A binder on a helical surface has to cover leucines, methionines and aromatic rings without stranding the polar and charged side chains between them. That was the problem posed by RNA polymerase subunit sigma-24 from Pedobacter yulinensis, here paired with a 71-residue minibinder. Nothing was measured in a lab: every structure and outcome below was computed.

Target sequence: MHRGYWHSSPAGEEKWPHILERYNHLMMEEYAPVRALNRAYVYARVHGYSAGIEEAEKLRLSENHHYHGLLAELYSKSDMQKALFHCAEAIKLCKSAVARNLLQARLESLRFSANSNS

Starting binder: SPGRPYSILDAFDFLAGLYGAIDLSRGDPEARRRLLELLRDYEAASEAAKSGAELRRIRESYRRKIREVMA

Predicted structure:
């Protein structure tokens, strides 16, 4: 069966369990921090952000700005203080001026949301 | 479009697709090897990018390359 569906995805959320199964299989072959972080994101799409946070935090990649960027987004729905903390850590750790500028804009957006909705 | 805000999740969405293609190519060692090379090249190119617009262009370019391998 032709399986290009997640590039041209059918509508909705039905693709994510399929993608997670592929990541589980892929992780058995070779570990890499980027793959593990992306699996945690896909896990969050399948099982909810709380479950995805648990998977990401098991990785303990505290010196990796992508780890902090992911957690900032996953926490942004349920724990704004942790979202702000992780976004600030991502800014501190990132080496790219482009990534830092984008993360700074995101931090400002999160701060605005925290002040408007609390 | 130009000026669309960068999202950290856009990077994760792109990688979800590429890793999915890698897994789908398990029975085709040449396609799998090529996709793993694309992953390595993408990681280098994305790290070197100078703008959000360049990142979007890189991702679109690599989506085309992935489609060519999977065709």
């Amino acid at each position: 069966m032709h399986r290009g569906y997640w590039h041209s995805s059918p509508a909705g959320e039905e693709k994510w369990p399929h993608i997670l199964e592929r990541y589980n299989h892929l992780m058995m072959e070779e570990y890499a921090p980027v793959r593990a972080l992306n699996r945690a994101y896909v896990y969050a799409r399948v099982h909810g952000y709380s479950a995805g946070i648990e998977e990401a935090e098991k990785l303990r990649l505290s010196e990796n700005h992508h780890y902090h960027g992911l957690l900032a987004e996953l926490y942004s729905k349920s724990d704004m203080q942790k979202a702000l903390f992780h976004c600030a850590e991502a800014i501190k750790l990132c080496k790219s001026a482009v990534a830092r500028n984008l993360l700074q804009a995101r931090l400002e957006s999160l701060r605005f949301s925290a002040n408007s909705n609390s | 479009s130009p000026g669309r805000p960068y999202s950290i999740l856009d990077a994760f969405d792109f990688l979800a697709g590429l890793y999915g293609a890698i897994d789908l190519s398990r029975g085709d060692p040449e396609a799998r090897r090529r996709l793993l090379e694309l992953l390595r090249d993408y990681e280098a190119a994305s790290e070197a990018a100078k703008s959000g617009a360049e990142l979007r262009r890189i991702r679109e370019s690599y989506r085309r390359k992935i489609r060519e391998v999977m065709a």

In the starting model, the binder's first helix did most of the work. Its Ile8, Leu9 and Phe12 lay against a target patch including Leu37, Tyr41, Leu70 and Leu103, while its far end reached the target's Arg22 and Tyr23. Each mutant was built on the best design so far, the incumbent, and compared with it.

The predicted outcome of A11S was an improvement, and it became the incumbent. Neither alanine nor serine at this first-helix position held a steady target contact. Farther along, binder Asp23 and Leu24 gained packing on target His25 and Arg22, respectively, but the contacts did not explain how a distant hydroxyl helped.

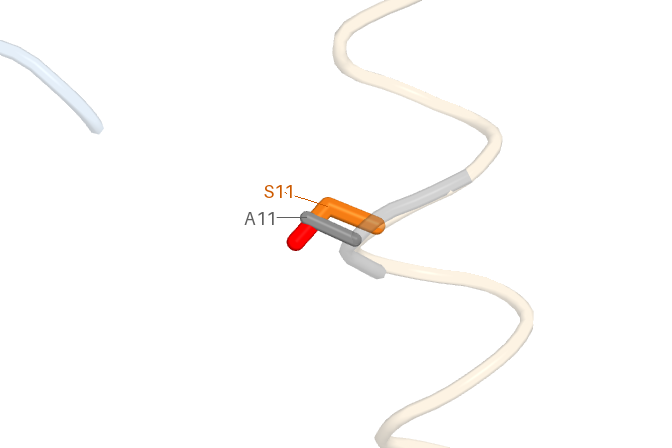
A11S, with no target residue near enough to draw; close-ups show old side chains in gray, new ones in orange and target residues in blue. Throughout, dashed lines are the polar contacts of just the one model drawn; a bond that most other predictions lack is treated as absent in the text.

Next came A16Y, R26N, M70W and A71W, which together badly hurt predicted binding. Binder Ala16 had rested against target Trp16, and the loop residue Arg26 had formed a salt bridge with target Glu29. The mutant could not be placed reliably, so added bulk and lost charge were both only suspects.

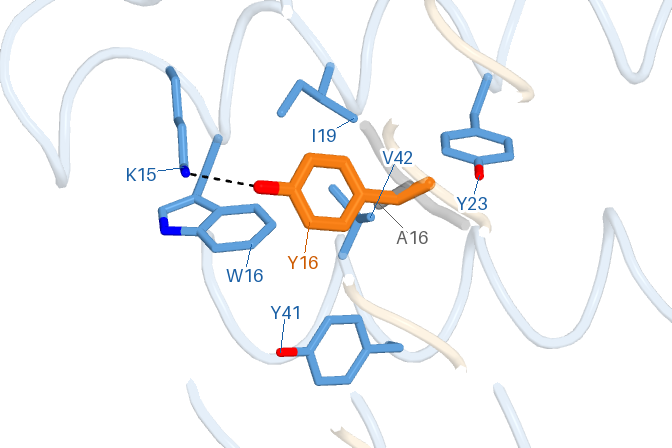
A16Y among target Trp16, Ile19, Tyr23 and Tyr41.

With F12Y, L15V and A71Y, modelled binding fell far below the incumbent's. Binder Phe12 had sat among target Leu37, Asn38, Tyr41 and Leu70, with Leu15 also against Asn38. Burying a hydroxyl in such a greasy spot may have been costly, though no trustworthy pose emerged to check.

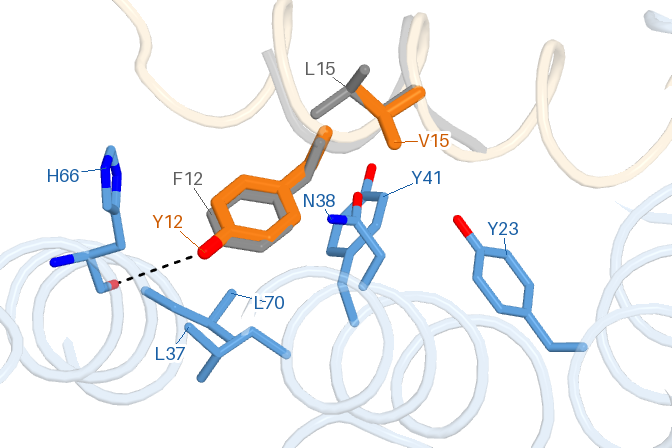
F12Y and L15V near target Leu37, Asn38, Tyr41 and Leu70.

The mutant carrying P2A, Y6R, A16R and A49N was predicted to bind much less tightly, with no settled position on the target. It put long, charged side chains where binder Tyr6 had covered target Leu102 and Ala16 had met Trp16, plausibly a poor match for both hydrophobic partners.

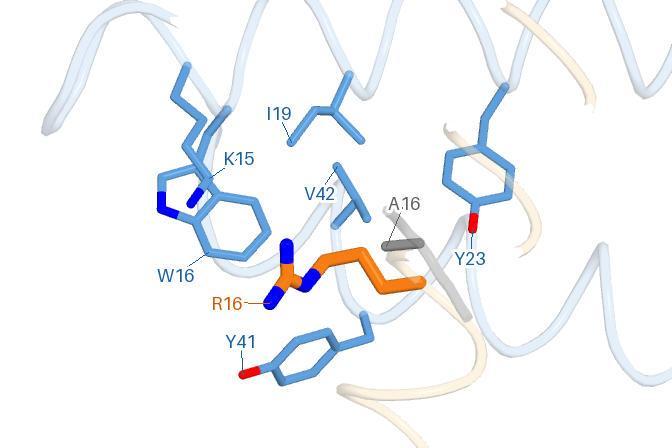
A16R beside target Lys15, Trp16, Ile19 and Tyr23.

The combination L9G, A16Y, R26S and M70S came out as strongly affinity-lowering in the model, which left its placement uncertain. Binder Leu9 had packed against target Tyr41 and Glu73. Glycine removed that side chain and tends to loosen helices, but the other changes could have contributed just as much.

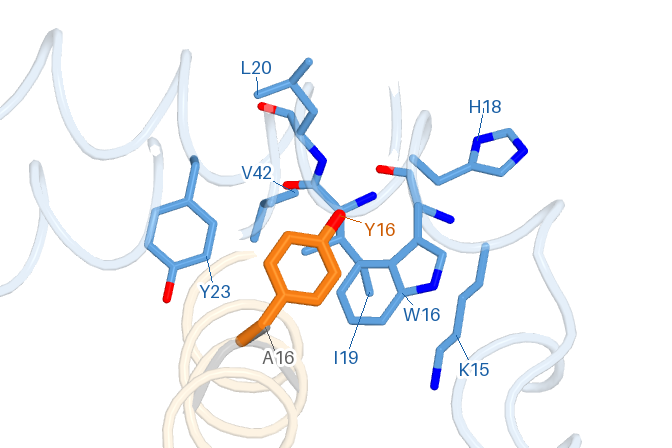
A16Y near target Trp16, Ile19 and Tyr23, with the mutant laid onto the earlier pose.

A16I alone meant a predicted loss for complex formation. Where alanine had touched target Trp16, isoleucine reached Ile19, Tyr23, Asn38, Tyr41 and Val42. However, binder Asp13 lost its salt bridge to target Arg45, and Leu15 came off target Asn38. The bigger side chain seemed to buy its own contacts at its neighbors' expense.

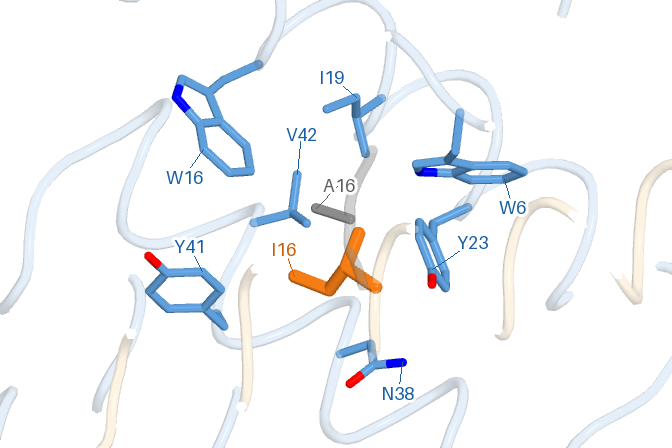
A16I with target Trp16, Ile19, Tyr23, Asn38, Tyr41 and Val42.

The computed outcome of R26Y, G52Y, I66Q and A71Y was a large loss, without a dependable pose. Tyrosine could not replace binder Arg26's charge pairing with target Glu29. Another ring in place of Gly52, which had grazed target Leu102 from the third helix, may also have caused crowding.

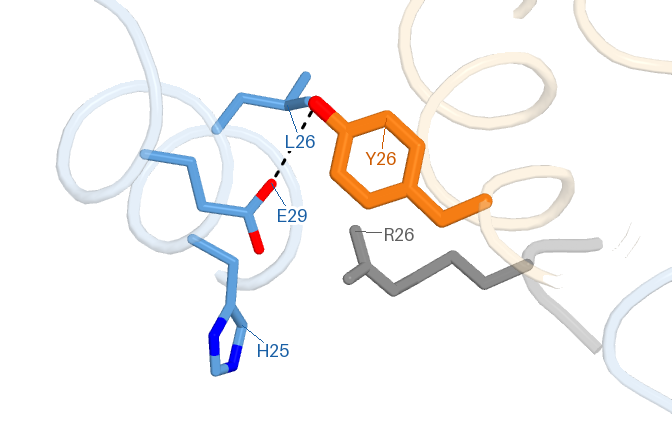
R26Y beside target His25, Leu26 and Glu29.

Take P2R, L15A and D23T: the trio severely hurt predicted binding and gave no credible complex. Binder Asp23 had made a salt bridge with target Arg22 and a hydrogen bond to His25, despite lying near the like-charged Glu29. Threonine gave up that charge, while alanine trimmed the side chain that had met target Asn38.

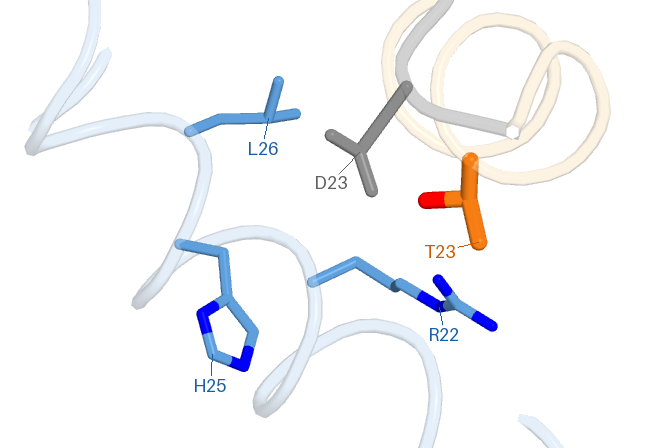
D23T beside target Arg22, His25 and Leu26.

With L55G, modelled binding was down. This third-helix leucine had only brushed target Leu102, and glycine made no lasting contact. Binder Ile8 also lost target Leu103, and Asp23 lost its hydrogen bond to target His25. Such scattered effects suggested that the leucine helped brace the binder's helices.

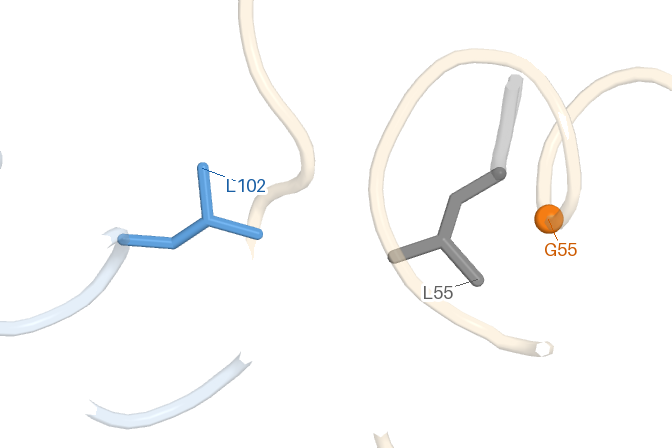
L55G near target Leu102.

The R26T mutant was expected to bind less tightly than the incumbent. Arginine had lain against target His25 and paired with Glu29; the short, neutral threonine did neither, and binder Asp23 let go of His25 too. In this pose, the loop apparently benefited from a long, positive side chain, consistent with the other replacements there.

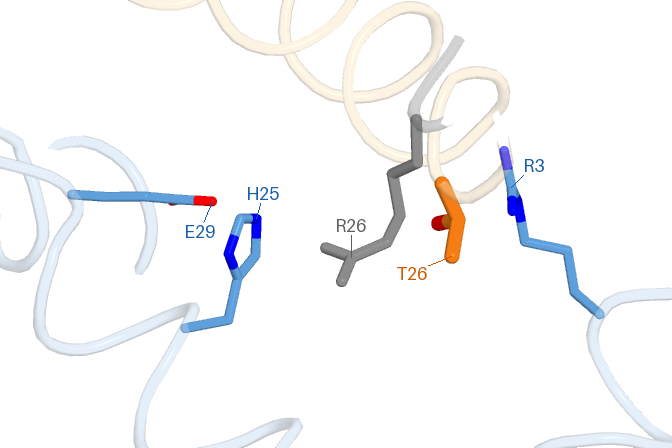
R26T with target Arg3, His25 and Glu29.

Together, I8Y, A16K, D23T and A71Y were sharply affinity-lowering by prediction, and the binder found no clear seat. Its Ile8 had fitted against target Gly69, Glu73 and Leu103, perhaps too snugly to admit tyrosine. The mutant also enlarged position 16 and removed Asp23's charge, so blame could not be assigned.

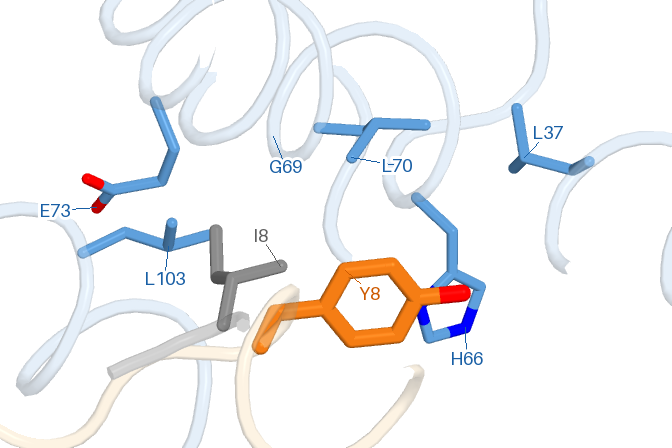
I8Y near target Gly69, Leu70, Glu73 and Leu103, with the mutant laid onto the earlier pose.

Y19F, R33F and E43Q brought a large predicted gain in complex formation, and all three were carried forward. The pose shifted. Binder Tyr19 had packed on target Tyr23 and Leu26, whereas Phe19 lay against Val34, Arg35 and Asn38. In the second helix, Arg33 had held no steady contact, but Phe33 covered target Leu20 and Tyr23; Gln43 merely skimmed target Tyr31 and Val34.

Binder Ile22 gained target Met28, and the backbone at Phe12 and Ala16 hydrogen-bonded to target Asn38. In exchange, binder Ala16 left target Trp16, Asp23 left Arg22, and Leu15 loosened from Asn38. Engaging a second helix through hydrophobic contacts was a plausible source of the gain, though no change was tested alone.

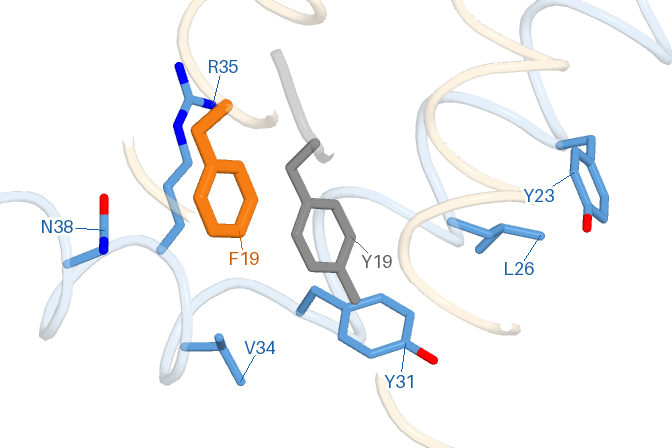
Y19F among target Tyr23, Leu26, Val34, Arg35 and Asn38.

For F12W, I22V, L39V and R40Y, the predicted outcome was a heavy loss, with no reliable arrangement. Tryptophan enlarged the binder ring lodged by target Leu37 and Leu70, while the valines shortened side chains that had reached target Met28 and Tyr31. Binder Arg40 had also lain on target Met27 and Tyr31. Overfilling one spot and underfilling others could both have mattered.

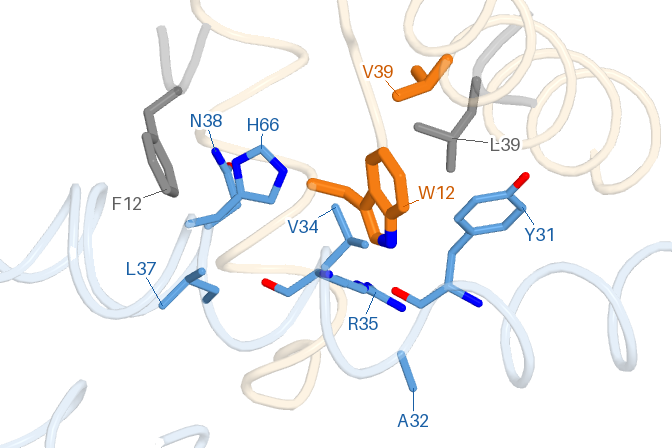
F12W and L39V near target Tyr31, Leu37 and Asn38, with the mutant laid onto the earlier pose.

Then F33E, L36A, E37R and G52V hurt computed binding. Glu33 kept target Leu20 but traded Tyr23 for Asn24. Binder Leu36 had covered target Asn24, Met27 and Met28, whereas alanine scarcely reached the methionines. Arg37 dropped glutamate's hydrogen bond to target Tyr23. Val52 packed on target Leu102, but that apparently could not offset the thinner hydrophobic cover along the second helix.

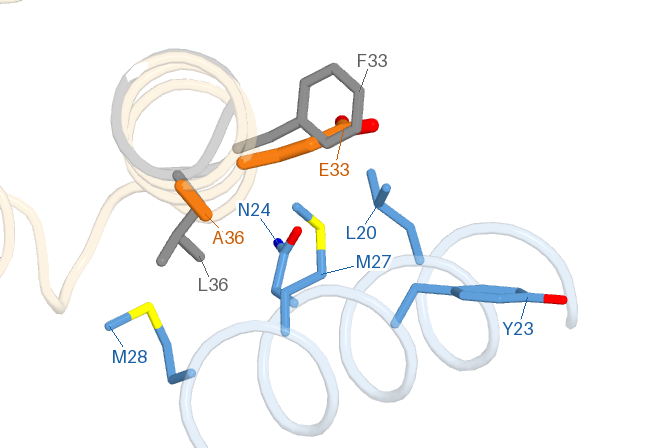
F33E and L36A facing target Leu20, Tyr23, Asn24, Met27 and Met28.

With L15K, D23T, L36M and E37R, predicted binding was far down. Binder Asp23 had been paired with target Arg35 in this pose, and threonine lost that salt bridge. Met36 kept both target methionines but lost Asn24, as did binder Arg32. Arg37 again gave up the bond to target Tyr23, while Lys15 remained as peripheral as leucine. The lost polar contacts offered one possible explanation.

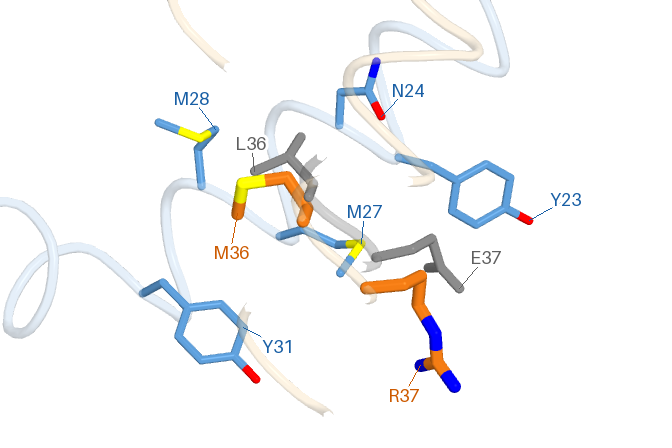
L36M and E37R near target Tyr23, Asn24, Met27 and Met28.

The D28N mutant was predicted to bind about as tightly as the incumbent and was not kept. Neither side chain at this binder loop position engaged the target steadily, so its charge seemed to matter little.

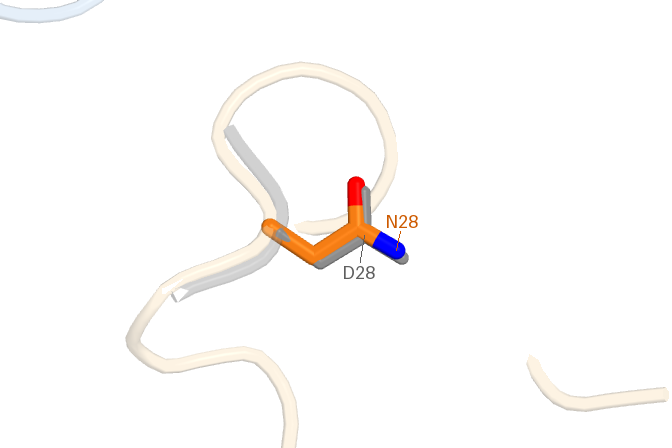
D28N, with no target residue near enough to draw.

The set Y6G, G17L, E37R and G52A was affinity-enhancing in the model and became the incumbent. Binder Tyr6 had packed on target Leu102, Leu103 and Arg106; Gly6 instead made a backbone hydrogen bond to Glu73. Binder Pro2 took up target Leu102, and Gly3 and Arg4 made backbone hydrogen bonds to target Ser109 and Arg106. Removing the ring may have let the binder's tail lie closer.

Leu17 had no steady target contact and Ala52 stayed marginal, though both suit a helix better than glycine. Binder Phe12 lost its packing on target Asn38. Arg37 once more forfeited the bond to target Tyr23, which was evidently dispensable in this combination.

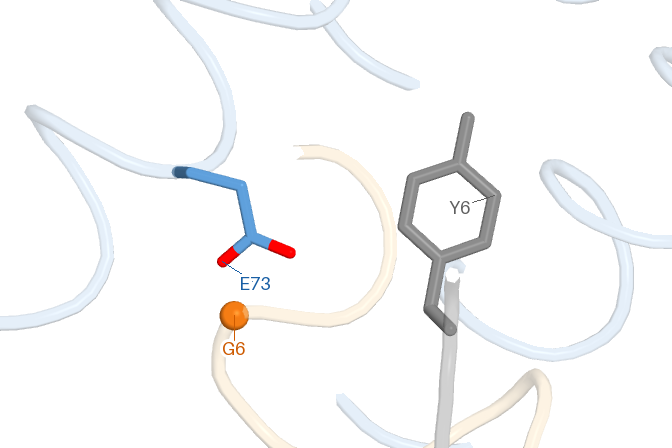
Y6G beside target Glu73, with the old binder laid onto the new pose.

A16L, F19L and E47A meant a large computed loss for complex formation, and the pose changed. Leu16 kept alanine's backbone bond to target Asn38 and added packing on Val34, Leu37, Asn38 and His66. Leu19 held only Val34 of phenylalanine's three target partners, and Ala47 lost a faint touch on target Ser96. As with A16I, more contacts at position 16 came with a poorer result, though the missing ring could share the blame.

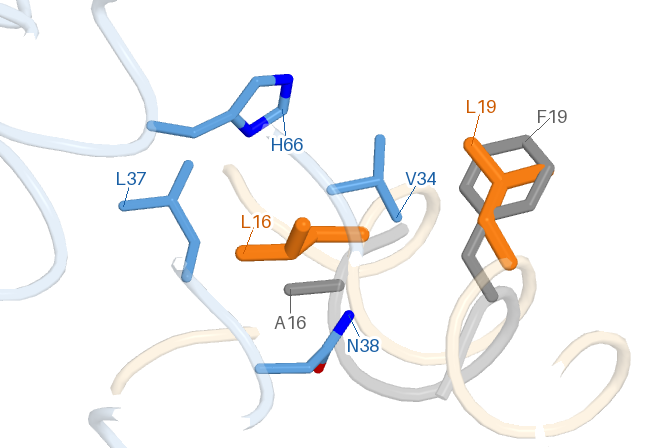
A16L and F19L near target Val34, Leu37, Asn38 and His66, with the old binder laid onto the new pose.

The best design overall therefore combined Y6G, A11S, G17L, Y19F, R33F, E37R, E43Q and G52A. It was predicted to bind far better than the start, with a confidently modelled interface.

Final binder: SPGRPGSILDSFDFLALLFGAIDLSRGDPEARFRLLRLLRDYQAASEAAKSAAELRRIRESYRRKIREVMA

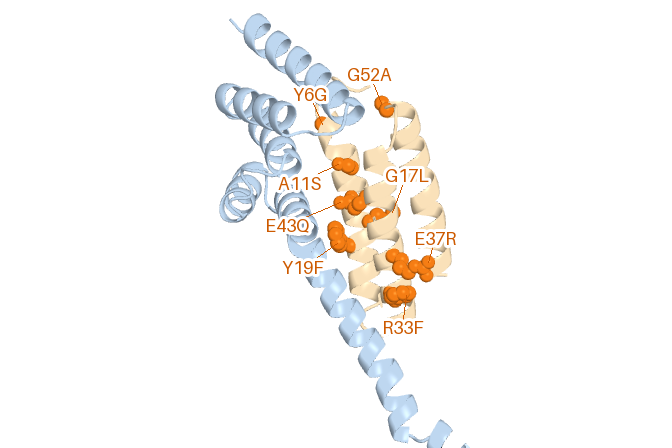
The final complex, with the target in pale blue, the binder in pale orange and side chains that differ from the start as orange spheres.

For this target, the predictions favored two helices with well-fitted hydrophobic faces. On the binder's first, Ile8, Leu9 and Phe12 covered the patch around target Leu37, Tyr41, Leu70 and Leu103, and Phe19 lay over Val34 and Arg35. On its second, Phe33 met target Leu20 and Tyr23, Leu36 met Met27 and Met28, and Leu39 and Arg40 met Tyr31. Acidic side chains at binder positions 13 and 23 answered target Arg45 and Arg35, while backbone hydrogen bonds engaged target Asn38, Glu73, Arg106 and Ser109.

The predictions also favored keeping binder position 16 small and leucine at 55, both supported by single changes. On weaker evidence from combined changes, they favored glycine at 6 and argued against larger rings at 8 or 12, shrinking the hydrophobic side chains at 19 or 36, and removing the acid at 23.